Redesigning a minibinder against a Fibrobacter DUF2383 protein

The target was a DUF2383 domain-containing protein from Fibrobacter sp., and the sequence used may be just one domain of it. The site was a helical face with an adjoining loop, mixing charged and polar side chains with aliphatic and aromatic patches.

Target sequence: MNNQEIAESLMELVKLFSDTAWNYERALDQIQDEDLRLELSELHNEHIGNMENLNSYIRQLGEKTPAYEFSGEMSSELKAITSEMPDDEVIRTLRKNEKVINEKLSSVVEDVQIPELTHELEEEIENEKIYIDTLENLM

The starting binder had 64 residues and two main helices: DAEKLRELREAERAALSAYNEAMNELGLDPDSPEYRERDREAKRVVREARDLYQSFIAYLRARR

Backbone model:
């Protein structure tokens, strides 16, 4: 892949992280259980960090990072959290979305041939497994 | 505690948005020393906001 193709793949990842960070915001607005709120707050913070890291790489490749819309409308294939979802459905939806992110990460890492970026993405794949396991244990 | 968590999340999000906007508006070569210095300083602000949020989460966990 050339630098522009790599940056476009990273932008797709950033959109996924942005949409799921927004979903965590929606979940935190409605879930009342304090232990769930702490766990989801930590996962939310992890995704903000992931966006910061990817944005830095996108700019190093010579591209502008996308403007983020923290709105109710999803810009990706992820499922949105809705106000009518019971807590267990919220958790299942968040977990399903993390699996989509993990699959996309795995696809991108196969195509990227920049060692530092490959290493970063492999670490993120391991983090995604932790997020998925965390969400599964909250069900 | 929930209100404090929300305030910290909002500060973190605002810092990230400001970082992206500032860096996107620079007309500097990403490989230049000046760009790297600006990037480093803007990242520090985001990192500080994230650290405050993480610290408060850890504080709440320790109380439980």
């Amino acid at each position: 892949m050339n630098n522009q193709e790599i940056a476009e793949s990273l932008m797709e990842l950033v959109k996924l992280f942005s949409d799921t960070a927004w979903n965590y915001e929606r979940a935190l607005d409605q879930i009342q259980d304090e232990d769930l709120r702490l766990e989801l707050s930590e996962l939310h913070n992890e995704h903000i960090g992931n966006m910061e890291n990817l944005n830095s790489y996108i700019r190093q490749l010579g591209e502008k990072t996308p403007a983020y819309e923290f709105s109710g409308e999803m810009s990706s294939e992820l499922k949105a959290i809705t106000s009518e979802m019971p807590d267990d459905e919220v958790i299942r939806t968040l977990r399903k979305n993390e699996k989509v992110i993990n699959e996309k990460l795995s696809s991108v890492v196969e195509d990227v041939q920049i060692p530092e970026l490959t290493h970063e993405l492999e670490e993120e794949i391991e983090n995604e497994k932790i997020y998925i396991d965390t969400l599964e244990n909250l069900m | 505690d929930a209100e404090k968590l929300r305030e910290l999340r909002e500060a973190e999000r605002a810092a990230l948005s400001a970082y992206n906007e500032a860096m996107n508006e620079l007309g500097l070569d990403p490989d230049s020393p000046e760009y790297r210095e600006r990037d480093r300083e803007a990242k520090r602000v985001v990192r500080e906001a994230r650290d405050l949020y993480q610290s408060f989460i850890a504080y709440l966990r320790a109380r439980r």

Every structure and binding effect described here was computed, and none was measured. Each candidate was made from the running best and compared with it.

Candidate 1. The mutation was M to S at position 23, in the binder's first helix, and it ranked better. Methionine had rested against target R59, whereas serine hydrogen-bonded to it. A small hydroxyl plausibly suited the charged end of arginine better than a long, greasy side chain did. Elsewhere, binder R13 gained packing on target Y68 and binder Y53 a hydrogen bond to target H44, while binder N20 lost touch with target N55 and Y68. This became the running best.

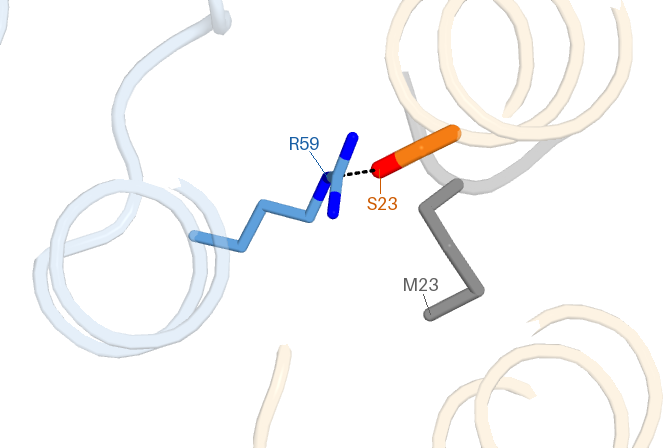
M to S at binder position 23 beside target R59, with the old side chain in gray, the new one in orange and target residues in blue. Dashes in these pictures mark polar contacts in a single prediction; some don't hold up in repeat predictions, and the text doesn't count them.

Candidate 2. With R to H at position 9 and L to K at position 28, the binder was predicted to bind much more tightly. Binder R9 had packed against target L28 and H44 and formed a salt bridge with target D29. The more compact histidine lay against target E25 and H44, and binder R6 took over the bridge to D29. Binder D1 and L5 also settled against target R37.

At binder position 28, leucine had made no lasting contact, and lysine only grazed target K64. The contacts pointed toward position 9, where removing a positive charge may have eased the approach to R37, but neither mutation was tested alone. Both were carried forward in the new running best.

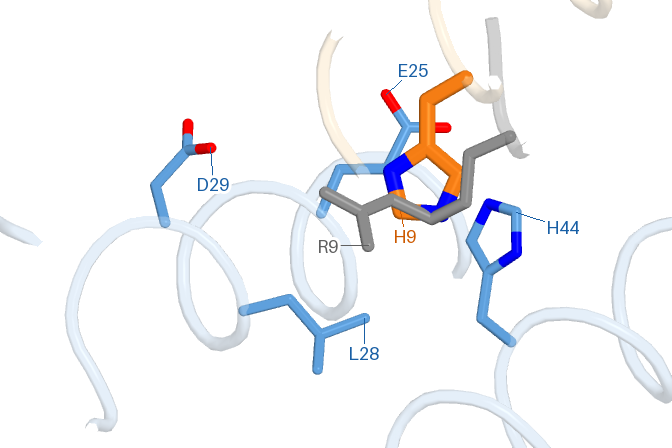
R to H at binder position 9, with target E25, L28, D29 and H44.

Candidate 3. Changing E to Y at position 12 made the design rank far worse. The glutamate had packed against target I48, presumably through its carbon stem. The tyrosine variant could not be placed reliably, so there were no new contacts to inspect. A rigid ring may have been too bulky for that spot.

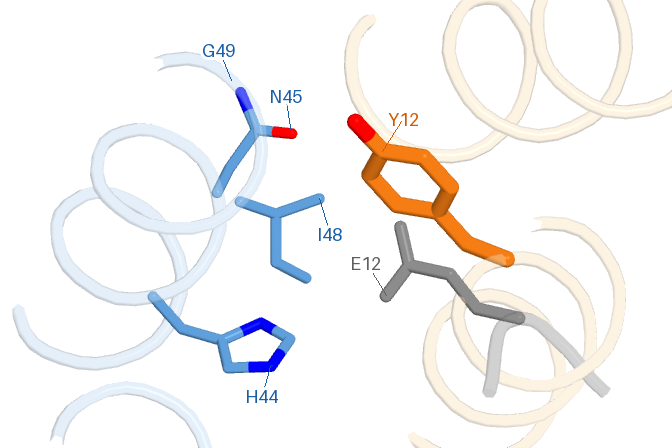
E to Y at binder position 12, with target H44, N45, I48 and G49.

Candidate 4. N to H at position 20 gave much weaker predicted binding. The asparagine had hydrogen-bonded to T65 and the backbone of P66 in the target's loop. The binder now adopted a different pose, with histidine packing against target W22 and Y68 and hydrogen-bonding to target E25 and Y68. The larger ring probably could not reproduce the amide's fit to the loop, and its new partners did not compensate.

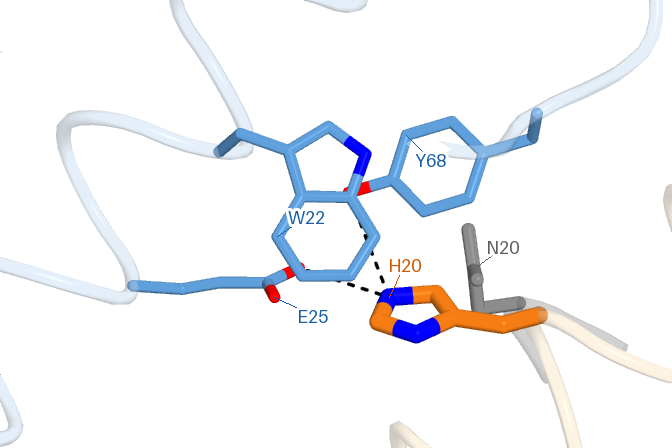
N to H at binder position 20, with target W22, E25 and Y68 and the old binder overlaid on the new pose.

Candidate 5. This one combined N to Q at position 24 with L to V at position 26, and it ranked far worse. Binder N24 had leaned on target K64 and hydrogen-bonded to both the side chain and backbone of target T65, while binder L26 had no regular partner on the target. No dependable pose emerged. Glutamine's extra carbon could have misplaced the amide, or the branched valine could have disturbed the helix end; the two effects could not be separated.

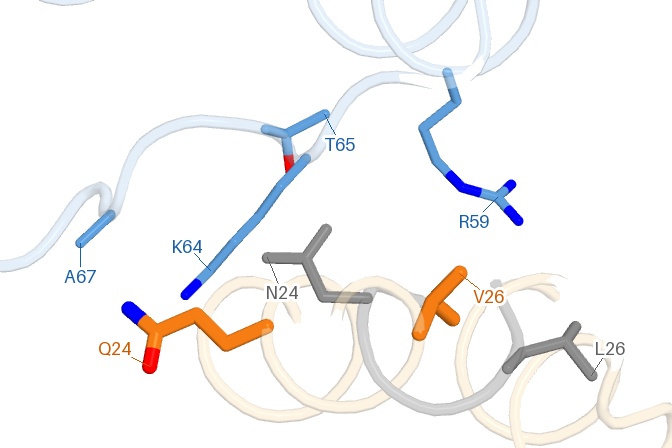
N to Q at binder position 24 and L to V at position 26, with target R59, K64, T65 and A67.

Candidate 6. Y to F at position 35, in the second helix, left the ranking about the same. Neither ring made sustained contact with the target, so the hydroxyl appeared dispensable, although binder R13 did lose its packing on target Y68. The mutation was not kept.

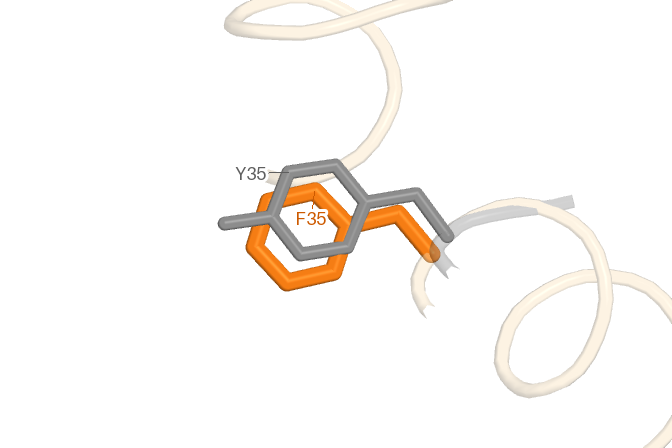
Y to F at binder position 35, with no target residue near enough to show.

Candidate 7. Pairing N to H at position 20 with L to V at position 26 produced a design predicted to bind far more weakly. The pose shifted, and histidine traded the hydrogen bonds to target T65 and P66 for packing on target Y68. Valine, like leucine, stayed off the target. The start of the binder's first helix also lost its hold on target R37 and D29. Since the histidine had been damaging alone, valine's share remained unknown.

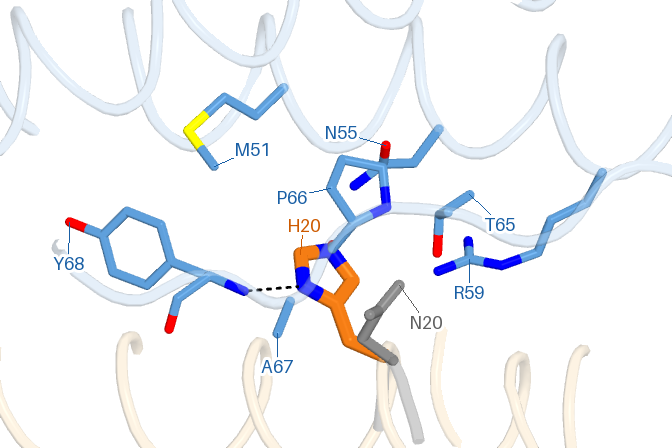
N to H at binder position 20, with nearby target residues including T65, P66 and Y68.

Candidate 8. Y to F at position 35 together with V to A at position 46 ranked far worse. Neither position engaged the target before or after. Even so, binder D1 and L5 came away from target R37, and binder E12 from target I48, despite gains such as a salt bridge from binder R61 to target E39. The phenylalanine had been neutral alone, which put suspicion on the alanine.

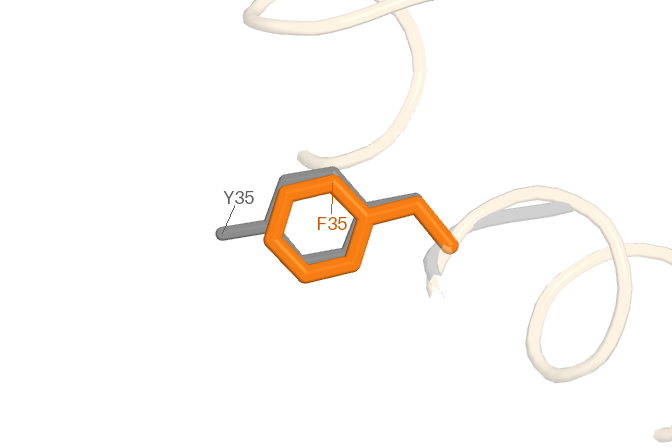
Y to F at binder position 35, with the old binder overlaid on the new pose and no target residue in range.

Candidate 9. Predicted binding was much weaker with N to H at position 20 and E to A at position 25. The variant had no trustworthy pose. Binder E25 had made no stable contact with the target, so the only direct interactions at stake were the hydrogen bonds from binder N20 to the target's loop, though an indirect cost from alanine was possible.

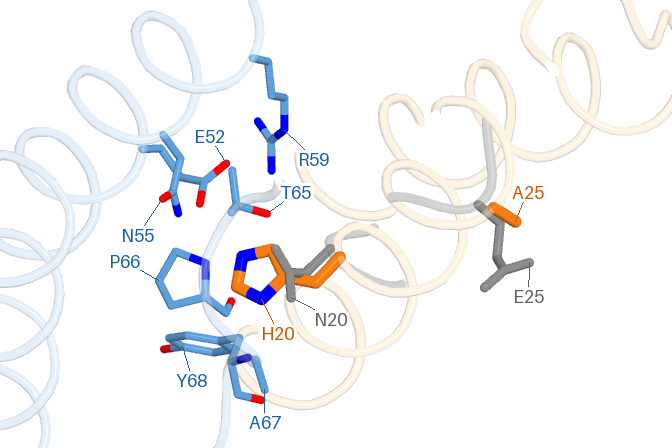
N to H at binder position 20 and E to A at position 25, overlaid on the earlier pose near target R59, T65, P66 and Y68.

Candidate 10. On its own, E to A at position 25 ranked far worse. Neither side chain at this first-helix position held on to the target. Binder Y35 and D39 picked up contacts with target R59, while packing on target R37 and I48 disappeared. The contacts did not reveal how the mutation caused this.

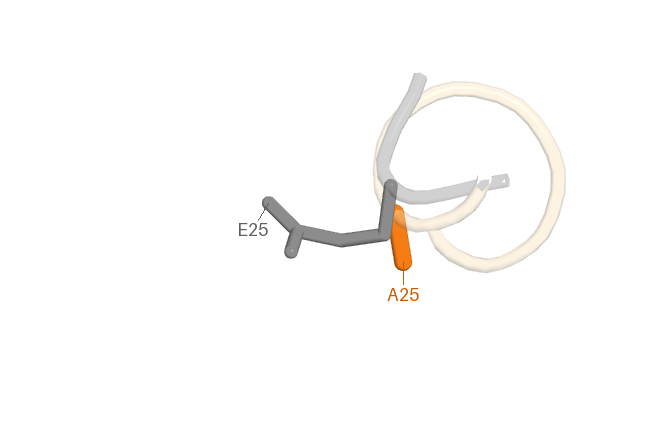
E to A at binder position 25, with no target residue close by.

Candidate 11. The mutation F to W at position 56 was predicted to make binding much weaker. Both rings stayed clear of the interface, yet binder D1 and L5 lost target R37, and binder R13 lost target W22. One possibility was that the larger ring changed how the binder's helices sat together.

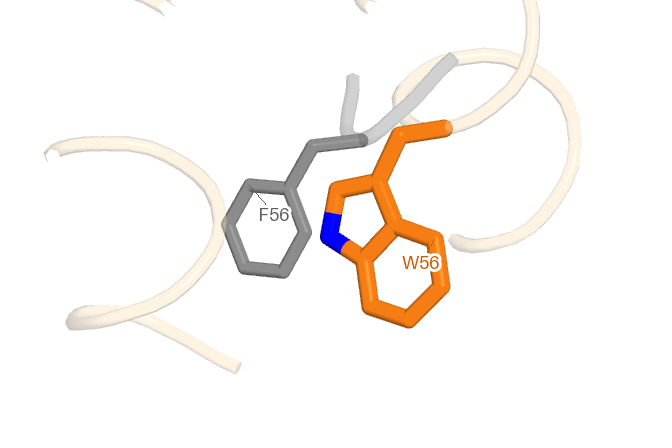
F to W at binder position 56, with no target residue within drawing range.

Candidate 12. V to A at position 46, this time alone, ranked far worse. This second-helix position still had no target partner. Binder H9 gained a hydrogen bond to target H44, but packing on target R37 and W22 was lost. Trimming the valine may have loosened the binder's own packing, and it was enough to account for the result of candidate 8.

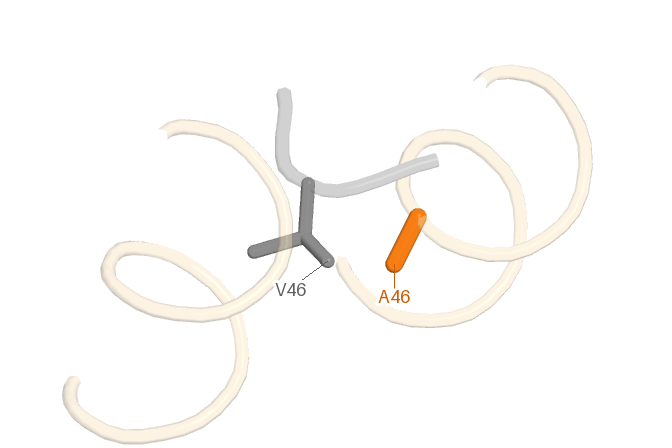
V to A at binder position 46, with no neighboring target residue to show.

Candidate 13. Combining N to H at position 20 with Y to F at position 35 led to far weaker predicted binding. In a different pose, histidine hydrogen-bonded to target E25 and packed against it and target F70, abandoning T65 and P66. Position 35 remained out of contact. Given the single-mutation results, histidine was the likely cause.

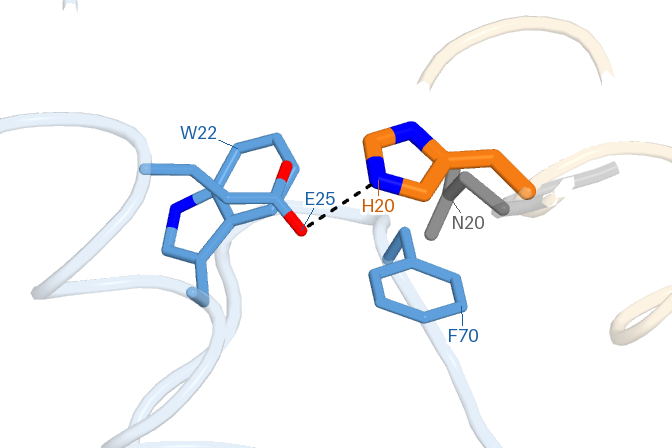
N to H at binder position 20, with target W22, E25 and F70 and the old binder overlaid on the new pose.

Candidate 14. The design carrying N to Q at position 24 and F to W at position 56 ranked far worse. Its placement was too uncertain to say whether glutamine kept the asparagine's contacts with target K64 and T65. Tryptophan had already been costly alone, from outside the interface, so glutamine could not be blamed specifically.

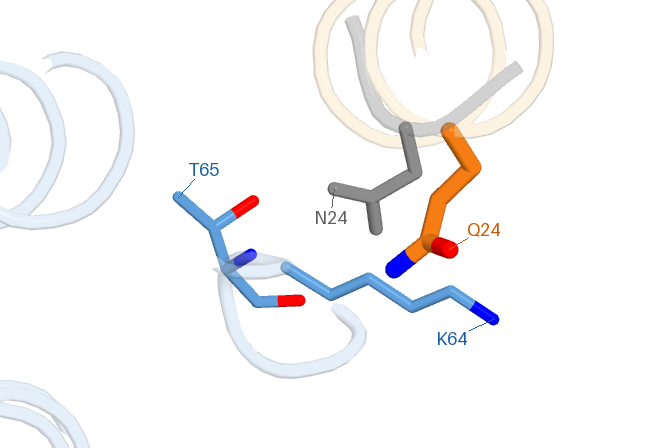
N to Q at binder position 24, overlaid on the earlier pose beside target K64 and T65.

Candidate 15. With N to D at position 20, the binder was predicted to bind much more weakly, and no convincing pose was found. Aspartate has nearly the shape of asparagine, but it is charged and lacks the NH2 that can donate a hydrogen bond to a backbone carbonyl such as that of target P66. Together with the histidine results, this suggested that the loop needed both the size and the bonding pattern of asparagine.

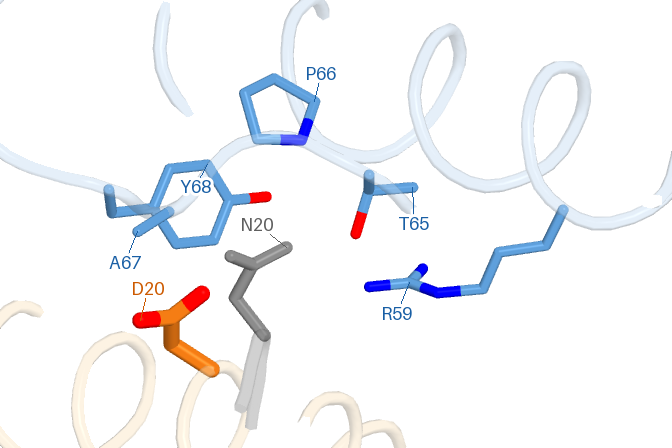
N to D at binder position 20, with target R59, T65, P66, A67 and Y68.

Candidate 16. R to K at position 13 plus V to A at position 46 ranked far worse. Binder R13 had formed a salt bridge with target E25 and packed against target W22 and Y68. Lysine kept the bridge and Y68 but lost W22, while position 46 stayed out of contact. The alanine alone had also cost the W22 contact and ranked far worse, so lysine's own effect was unresolved.

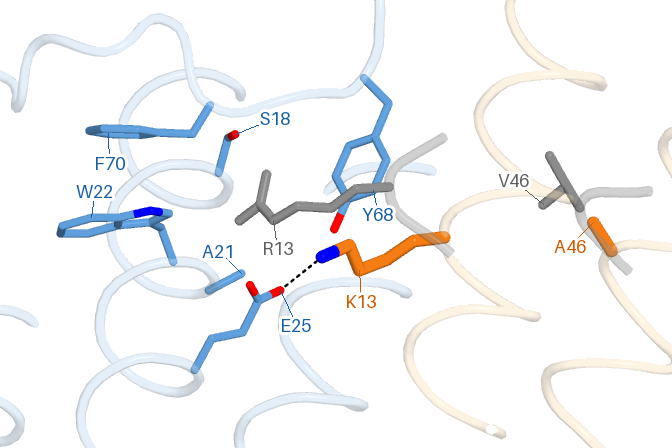
R to K at binder position 13 and V to A at position 46, with target residues including W22, E25 and Y68.

Candidate 17. After R to E at position 13 and R to K at position 64, predicted binding was far weaker, with no reliable pose. Glutamate replaced the partner of target E25 with a like charge, a plausible source of repulsion. However, binder R64 at the chain's end had bridged to target D35 and E39 and packed on target L38, and lysine might have served less well there. Neither mutation was isolated.

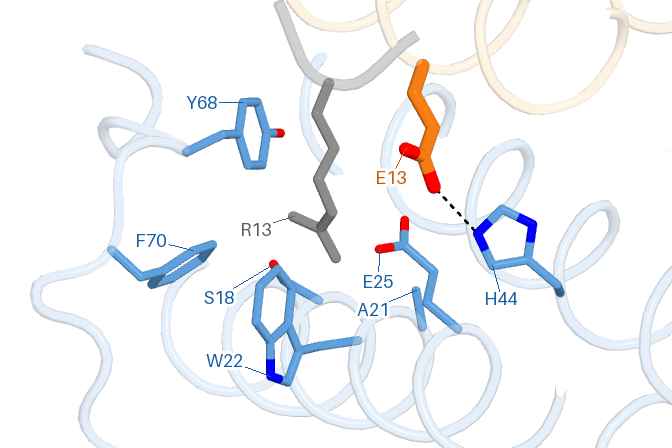
R to E at binder position 13, with target residues including W22, E25, H44 and Y68.

The best design overall was candidate 2, carrying M to S at position 23, R to H at position 9 and L to K at position 28. It ranked far better than the start, and its interface was predicted with confidence.

Final sequence: DAEKLRELHEAERAALSAYNEASNELGKDPDSPEYRERDREAKRVVREARDLYQSFIAYLRARR

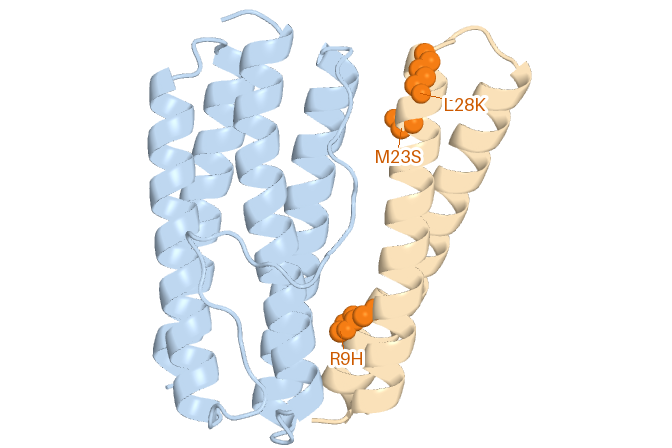
The final complex, with the target in pale blue, the binder in pale orange and side chains that differ from the start as orange spheres.

For this target, the predictions favored small polar side chains toward the end of the binder's first helix: S23 for target R59, and N20 and N24 for the loop around target T65. The evidence was clearest at position 20, where neither histidine nor aspartate could stand in. Earlier in that helix, the favored design had compact H9 against target H44, flexible E12 over target I48, and positive R13 by target E25, W22 and Y68. Binder R6 paired with target D29, and binder D1 and L5 covered target R37, a contact lost in many of the lower-ranked candidates.

On the other side, binder R50, Y53, Q54 and I57 met the target's helix from S41 to I48, and binder R61 and R64 supplied positive charge for target D35, E39 and E42. These roles rested on modelled contacts, since none of those positions was mutated alone.

The predictions argued against tyrosine at binder position 12 and, less conclusively, an acid at position 13. They also disfavored alanine at positions 25 and 46 and tryptophan at position 56, all of which carried large predicted costs without any steady contact with the target.